Antibody Fv edits against a DUF1508 domain-containing protein

The target is a DUF1508 domain-containing protein from Rhizocola hellebori, and the sequence used may cover just one domain.

Target sequence: MAGIGPTGWTLEGRWWNGAYGRIARRDMWLYTNGYVWRVEARQGDGDAAVWSKQFTSEQLARELAAQMMARSGDQWRDLTSLVQSPPTAGR

Starting Fv: VH: EVQLQQPGPVLVKPGPSVKISCKASGFTYTSRYMHWVKQSHGKSLEWIGLVNIDSGYTYYNQQFKGKATLTVDTSSSTAYMDLNSLTSEDSAVYYCTRTEHSYEPKIVWGTGTTVTVSS VL: QIVLTQSPALMAASPGEKVTITCSVSSSDSDNIIHWYQQKSETSPKPWIYGTSNLHSGVPVRFSGSGSGTSYSLTISSMEAEDAATYYCQQVNSFPLTFGGGTKLEIK

Predicted complex (target, then binder):
Amino acid sequence: MAGIGPTGWTLEGRWWNGAYGRIARRDMWLYTNGYVWRVEARQGDGDAAVWSKQFTSEQLARELAAQMMARSGDQWRDLTSLVQSPPTAGR
Amino acid sequence: EVQLQQPGPVLVKPGPSVKISCKASGFTYTSRYMHWVKQSHGKSLEWIGLVNIDSGYTYYNQQFKGKATLTVDTSSSTAYMDLNSLTSEDSAVYYCTRTEHSYEPKIVWGTGTTVTVSS
Amino acid sequence: QIVLTQSPALMAASPGEKVTITCSVSSSDSDNIIHWYQQKSETSPKPWIYGTSNLHSGVPVRFSGSGSGTSYSLTISSMEAEDAATYYCQQVNSFPLTFGGGTKLEIK
């Protein structure tokens, strides 16, 4: 999913562990439909999450993502602004 | 105090369109989504669609695609729903709903707008 | 689309009775997240239970929510007159979002 979550969902966060390749690369996704927040871990460039969890709380979802990234020991890079559409000037 | 204010009842004839506002106030955290819901008299609730209030992104229930148009004006914290080509089947109460997010989500429903389409 | 079937559509209960309202979900391919709303005449639906089992602030503790897979319920441990209302379930994690047909609960 290049820059947008599943149809109808908005990607609110994306992080990359800085590694390359099918085995070492990890991405963390955060997306929402306004009722539910999903945190997904992805490996390589696969089409499906390695795991995912759903929350009704944005804060708890963000805390899980942060905890998972902190425990990995990797140097995670925040790609969120690069994969979201920038605001239009007429906003 | 968190509120979603909608206009009072409207009576319209078949054919034209109506535009219903939903003004947000009192939110301390911002959900990026406003959802719209139709409640027909004596019937269940139907989800119409959503709009992202920051980007204007919309996603519709297929049953309402072409009937409803969802927009936002971020400068006034107001979302809008335009219902076109009105028929008696559009007579209902229309709600906007939004969630203020924190550790415990606070779901808020608008005051509701009764649309009556009558010849 | 996921269909939510509530039962019963209409019921009455005496003060003090246990009340159980069910919401059956047509598919369980993924986890369902169910919200419940209470609606009284001429008012907006009020959020009542979120995430299947969590009470919204101000909801009396005699209410509870439970369920998994395709079967969910709202339970009132001891009916009170103020609990007379229509209750709706909603699934919130599969598009299009859908609601149950409602259960009208009356006091005897």

Residues are numbered sequentially along each chain, not by an antibody scheme. Binder residues carry HC (heavy chain) or LC (light chain), and those without a prefix belong to the target.

The site centers on the target's N33–V36 loop, flanked by strand residues T32, W37 and R38. It also takes in T7–T10 and a stretch running from strand residue Q54, through T56 and S57, into a helix bearing E58, Q59, L60 and E63.

All complexes are predicted, and effects on binding are judged from these models rather than measured. Each round is compared with the template, the best design up to that point.

Round 1 makes the edit HC H101Y in CDR-H3, where the histidine lies against W37 and hydrogen-bonds to it and to the G34 backbone. The edit is predicted to be damaging. No reliable binding mode emerges, perhaps because in this template tyrosine cannot reproduce the imidazole's hydrogen bonds.

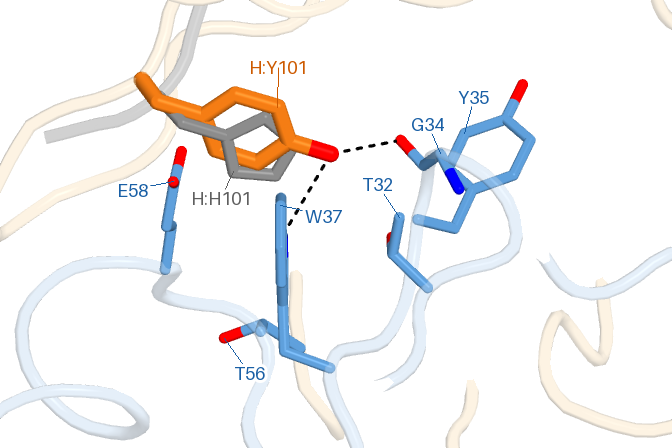
HC H101Y near target G34, W37 and E58, with the old side chain in gray, the new one in orange and target residues in blue. Here and below, any dashes link polar atoms that lie close in one sampled model; the text goes by what most predictions agree on, which may be fewer bonds.

Round 2 tests LC Y50W, at a framework tyrosine resting on T56. The variant ranks lower. Its placement is uncertain, so crowding by the larger indole is only a guess.

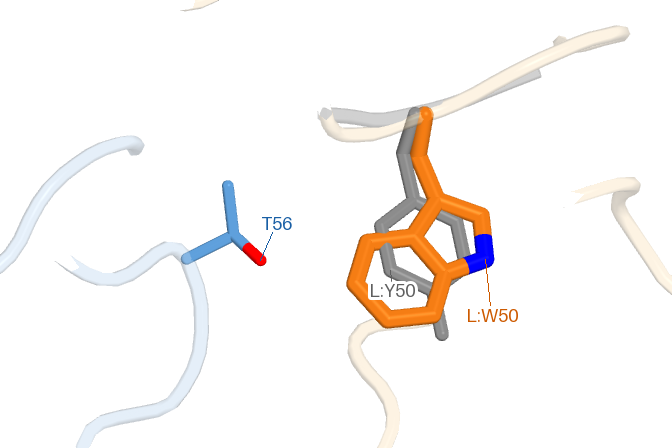
LC Y50W beside target T56.

Round 3 combines HC R32Y, HC T99N, HC Y103Q and LC V92F. HC R32 forms a salt bridge with E12, and HC T99 grazes G34 and Y35. HC Y103 lies along Q59, L60 and E63, hydrogen-bonding to E63 and, through its backbone, to S57. LC V92 contacts Y35 and V36, with a backbone bond to N33. The set is predicted to be severely damaging. The complex cannot be modelled with confidence, and no single edit can be blamed.

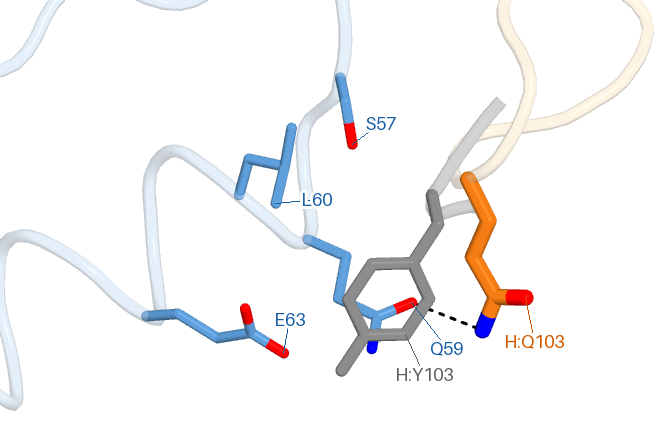
HC Y103Q with target S57, Q59, L60 and E63.

Round 4 introduces LC N93D in CDR-L3. The asparagine touches V36 and hydrogen-bonds to Q54, while its backbone bonds to R38. This design ranks below the template. Aspartate keeps the hydrogen bonds but loses V36, suggesting that a charge suits this partly nonpolar spot less well than a neutral amide.

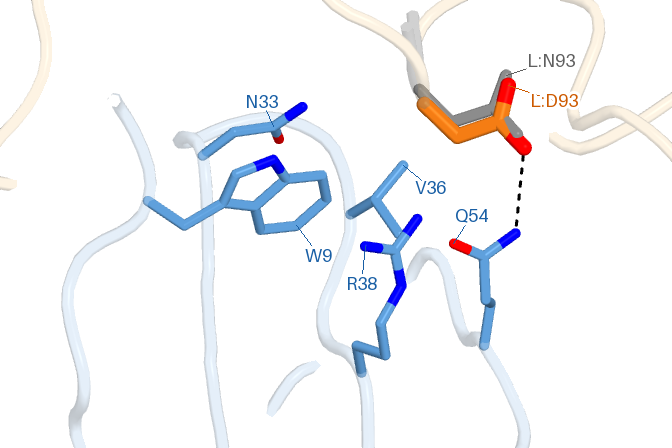
LC N93D among target V36, R38 and Q54.

Round 5 replaces the same asparagine, with its contacts to V36, R38 and Q54, through LC N93Q. The prediction is that this is damaging. No dependable pose is found; the extra methylene may carry the amide beyond its partner.

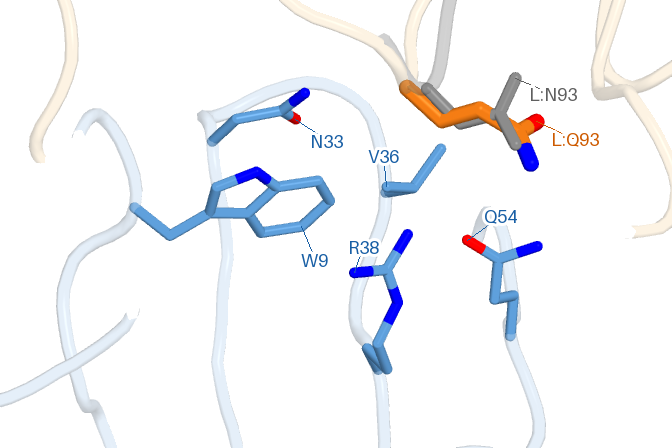
LC N93Q among target V36, R38 and Q54.

Round 6 brings together HC T99Q, HC Y103R, LC I33R and LC N93R. The original residues respectively skim G34 and Y35, line the helix, cover V36 and Q54, and link V36, R38 and Q54. The combination ranks far lower. Its binding mode is unresolved, though adding so much bulk and positive charge to close-fitting positions is a plausible cause.

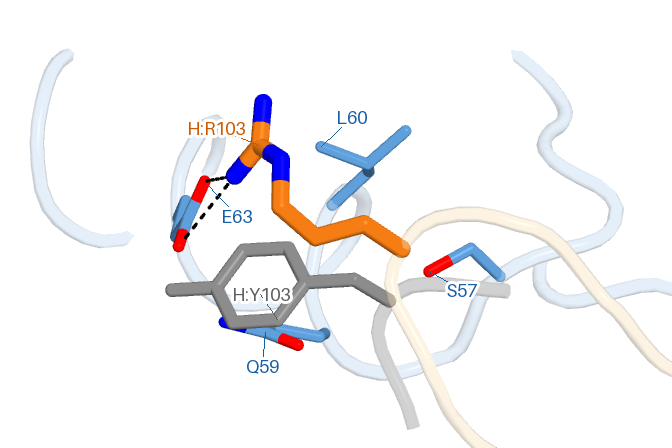
HC Y103R with target S57, Q59, L60 and E63.

Round 7 tries HC T99V, at the CDR-H3 threonine that only brushes G34 and Y35. The edit is predicted to be advantageous and enters the template. Valine settles against Y35, and elsewhere HC Y29 gains a hydrogen bond to E58. Swapping a hydroxyl for a methyl preserves the branched shape and probably gives the aromatic ring a better nonpolar partner.

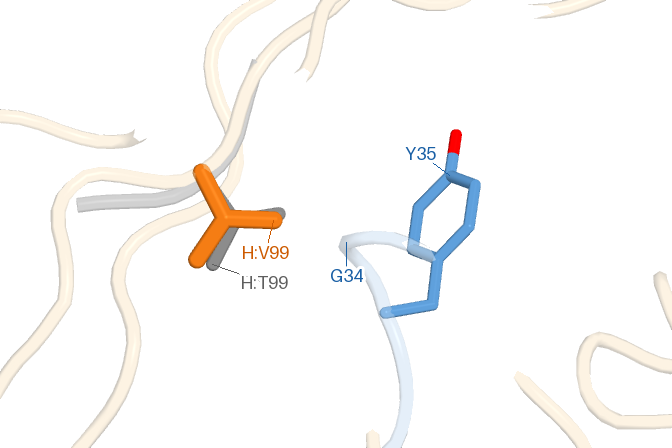
HC T99V beside target G34 and Y35.

Round 8 applies HC H35M, HC L50R, LC I33L and LC V92N. HC H35 bonds to the N33 backbone and touches Y35, while HC L50 is marginally in contact with G8 and N33. LC I33 covers V36 and Q54, and LC V92 meets N33 and Y35. The result ranks much lower. The arginine reaches the G8 and N33 backbones and the asparagine keeps the valine's contacts, but methionine loses the N33 bond and most contact with Y35, and leucine trades V36 for F55. HC Y57 also leaves G8, and LC H35 leaves Y35. A looser hold on the central loop seems to outweigh the new bonds.

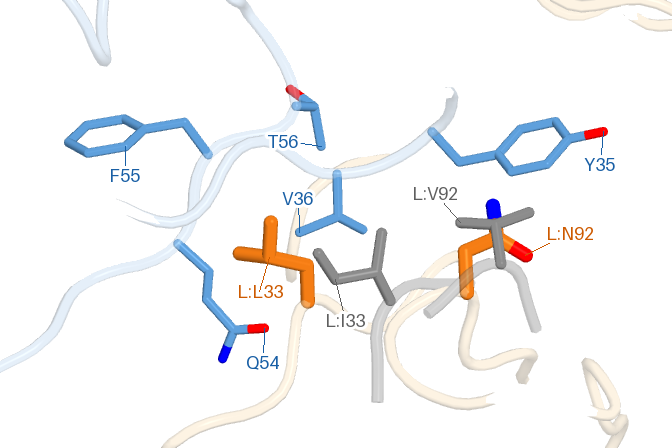
LC I33L and LC V92N with target Y35, V36, Q54 and F55.

Round 9 consists of HC H35E, HC Y57L and LC V92F. HC H35 and LC V92 both engage N33 and Y35, while HC Y57 lies on G8 and bonds to its backbone. Together the edits are predicted to be highly damaging. There is no trustworthy pose to inspect, but a charge and a bulky ring may both fit poorly around Y35.

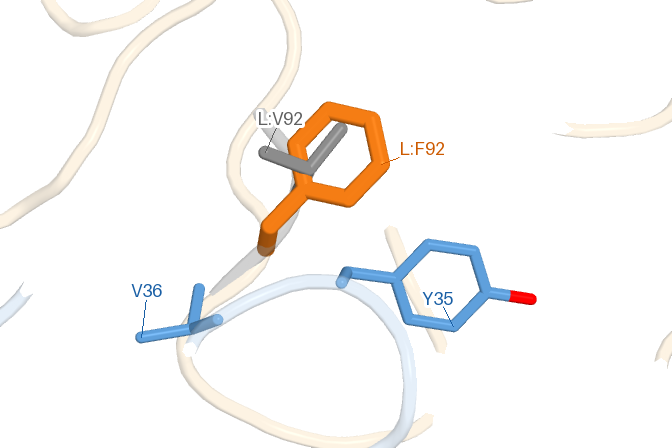
LC V92F beside target Y35 and V36.

Round 10 joins HC R32K, HC Y33L and HC H101Y. The arginine pairs with E12, the tyrosine spans T10 and T32–G34, and the histidine now only rests against W37. This variant ranks higher, and all three edits carry forward. Lysine keeps the salt bridge, leucine covers T32–G34 without T10, and the new tyrosine reaches both W37 and E58, although LC N93 slips off V36. HC H101Y was damaging alone in round 1, so context appears to matter: here the histidine has already lost its hydrogen bonds, and a larger ring may cost less. The gain cannot be assigned to one edit.

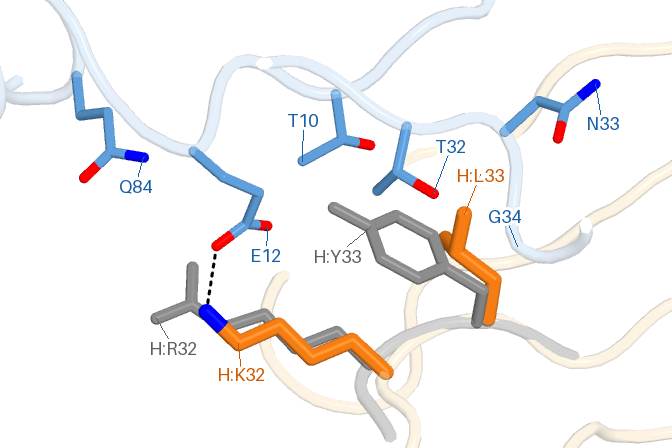
HC Y33L and HC R32K with target T10, E12 and T32–G34.

Round 11 makes HC L50I, LC G51F and LC N93S. The leucine lightly touches G8 and N33, the glycine lightly touches T56, and the asparagine's backbone bonds to R38. The set is predicted to be damaging. Isoleucine changes little and phenylalanine spreads over Q54–T56, but serine loses R38 and merely grazes W9. HC Y57 shifts its packing from G8 to T10, LC Y50 gains T56, and the E12 salt bridge disappears. The added surface apparently fails to repay the lost polar contacts.

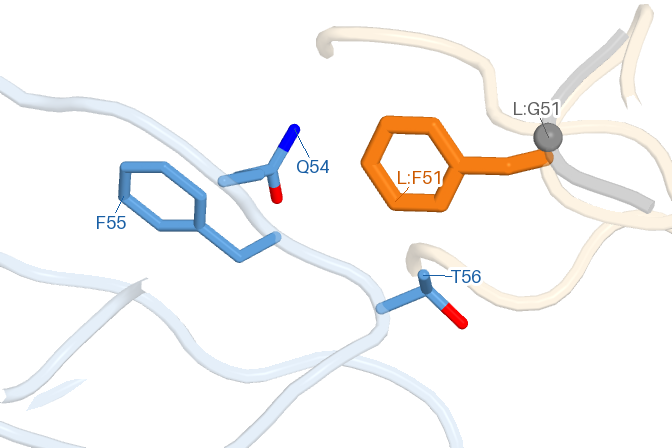
LC G51F against target Q54, F55 and T56.

Round 12 tests HC V99H, HC Y101N, LC V92H and LC N93H. Both valines contact Y35, with LC V92 also bonding to N33; the tyrosine meets W37 and E58, and the asparagine holds R38. The design ranks far below the template. Its pose is unreliable, possibly because polar rings replace the compact nonpolar groups around Y35.

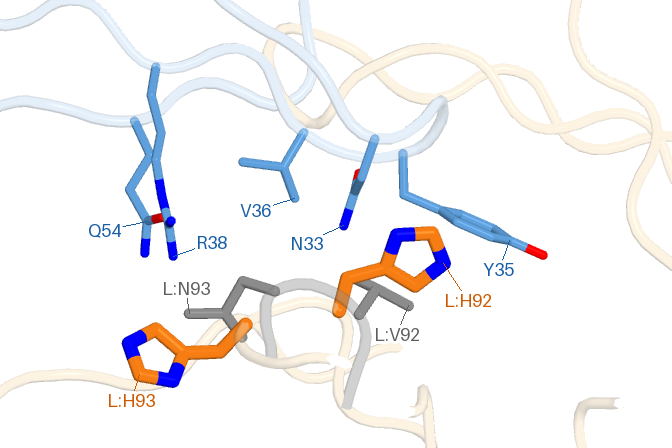
LC N93H and LC V92H, laid onto the template's pose, with target N33, Y35, V36, R38 and Q54.

Round 13 comprises HC Y57I, HC S102D and LC D31A. The tyrosine holds G8, the serine skims S57 and Q59, and the aspartate's backbone bonds to Q54. These edits are predicted to be damaging. None of the new residues keeps a persistent target contact, and the E12 salt bridge is lost. Isoleucine lacks the tyrosine's reach and hydroxyl, which may account for part of the decline.

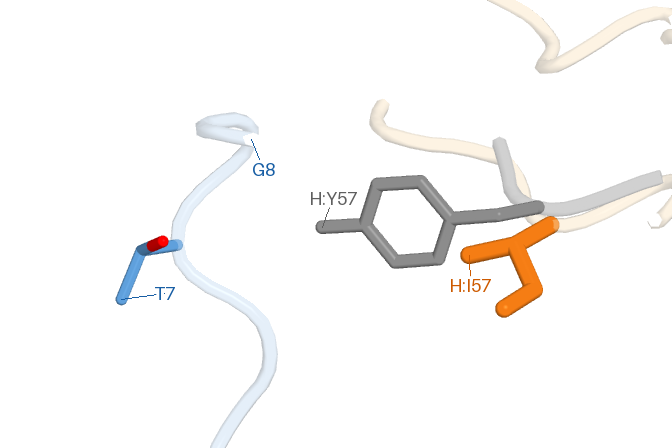
HC Y57I near target T7 and G8.

Round 14 makes the single edit HC Y103E, at the tyrosine that lies against Q59 and E63 and bonds to S57 and E63. It ranks lower. Glutamate retains only a glancing contact with Q59, and the E12 salt bridge goes, though LC N93 regains V36. Losing the ring and placing a negative charge near E63 are both likely costs.

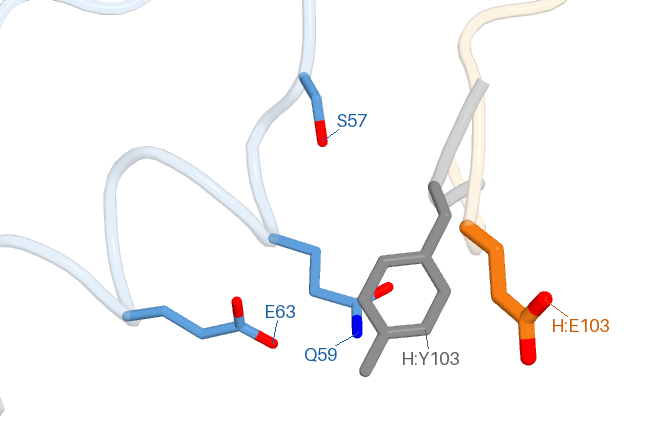
HC Y103E with target S57, Q59 and E63.

Round 15 combines HC L50I, HC S102T, HC Y103H and LC D31T. The leucine brushes G8 and N33, the serine brushes S57 and Q59, the tyrosine engages S57 and the helix, and the aspartate's backbone bonds to Q54. The predicted effect is strongly damaging. The histidine and the LC threonine lose steady contact, while the other two residues remain peripheral. A smaller ring may not substitute for tyrosine, although this round does not isolate that edit.

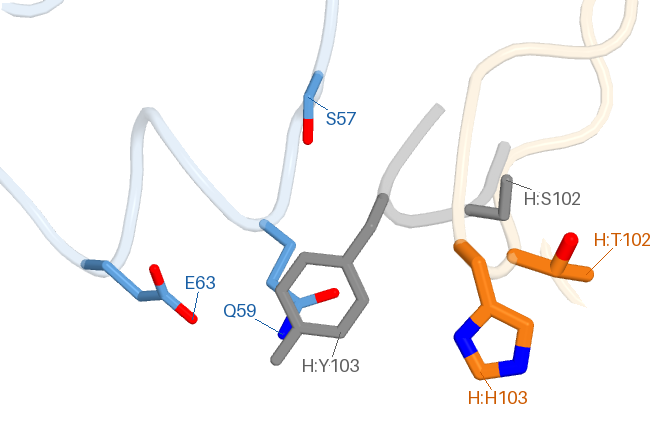
HC Y103H and HC S102T with target S57, Q59 and E63.

Round 16 introduces HC Y29S, HC S55T, HC S102G and HC K106R. The tyrosine hydrogen-bonds to E58, HC S102 grazes S57 and Q59, and the other two have no consistent partner. The set is predicted to be advantageous and becomes the template. Among the new residues only glycine engages the target, its backbone bonding to S57 and to the E58 and Q59 backbones. HC Y101 adds G34, and LC N93 recovers V36. Removing a side chain plausibly lets CDR-H3 approach the start of the helix, but the glycine is not tested alone.

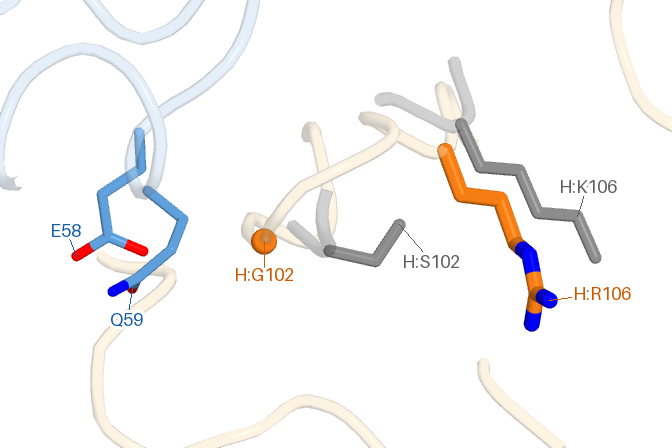
HC S102G and HC K106R with target E58 and Q59.

Round 17 tries LC N93K, where the asparagine now touches V36 and Q54 and keeps its backbone bond to R38. The variant ranks lower. Lysine retains only Q54, while HC T30 gains a bond to E58 and HC S31 meets W37. A long cation is probably ill suited to a position beside R38.

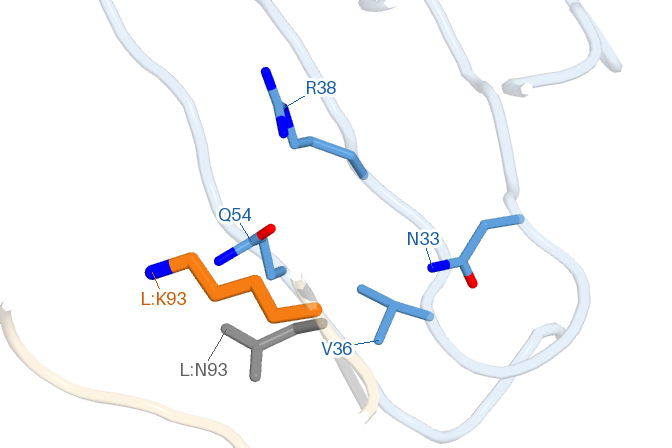
LC N93K among target V36, R38 and Q54.

Round 18 makes LC N93I, replacing that same link to V36, Q54 and R38. This edit is predicted to be damaging. Isoleucine keeps V36 but loses Q54 and R38, and LC D31 also releases Q54. New bonds from HC T30 to E58 and from HC Y101 to the G34 and Y35 backbones do not compensate, suggesting that nonpolar contact alone is insufficient here.

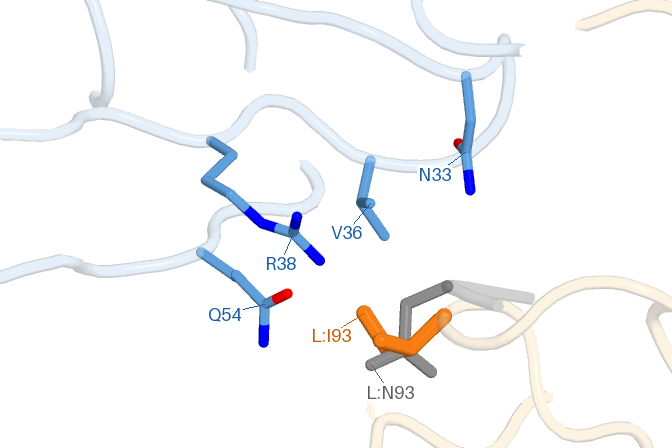
LC N93I among target V36, R38 and Q54.

The best design is the round 16 template, which ranks far higher than the start and has a confidently predicted interface. It carries HC Y29S, R32K, Y33L, S55T, T99V, H101Y, S102G and K106R, with the light chain unchanged.

Final Fv: VH: EVQLQQPGPVLVKPGPSVKISCKASGFTSTSKLMHWVKQSHGKSLEWIGLVNIDTGYTYYNQQFKGKATLTVDTSSSTAYMDLNSLTSEDSAVYYCTRVEYGYEPRIVWGTGTTVTVSS VL: QIVLTQSPALMAASPGEKVTITCSVSSSDSDNIIHWYQQKSETSPKPWIYGTSNLHSGVPVRFSGSGSGTSYSLTISSMEAEDAATYYCQQVNSFPLTFGGGTKLEIK

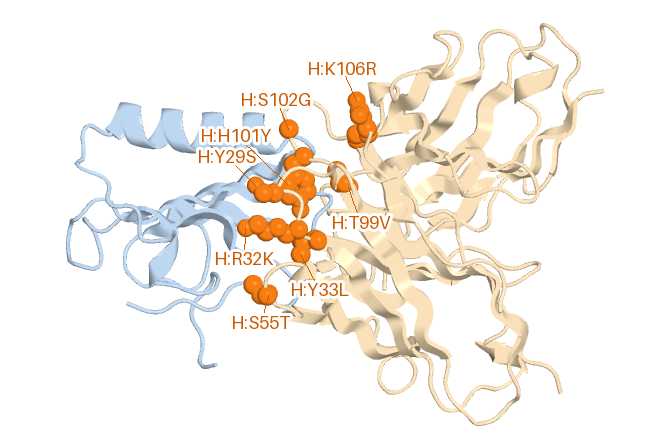
The final complex, with the target in pale blue, the binder in pale orange and side chains that differ from the start as orange spheres.

The predictions favor a binder that closely surrounds the target's N33–V36 loop. Y35 takes compact nonpolar partners at HC V99, LC V92 and LC L97, together with HC H35 and LC H35. N33 is held by hydrogen bonds from HC H35 and the LC V92 backbone, with HC L33 covering T32–G34 and LC I33 covering V36. Aromatic residues at HC Y57, HC Y59 and LC F95 lie over T7–W9.

Toward the helix, the models favor glycine at HC 102 for backbone bonding, and tyrosine at HC 103 for both its ring and its bond to E63. Tyrosine at HC 101 suits W37, but is supported only alongside the other accepted edits. At LC 93, the short, neutral asparagine outranks every replacement tried. The predictions argue against a negative charge facing E63, bulky or charged groups crowding Y35, and new contacts gained at the expense of those with G8, N33, R38 and Q54.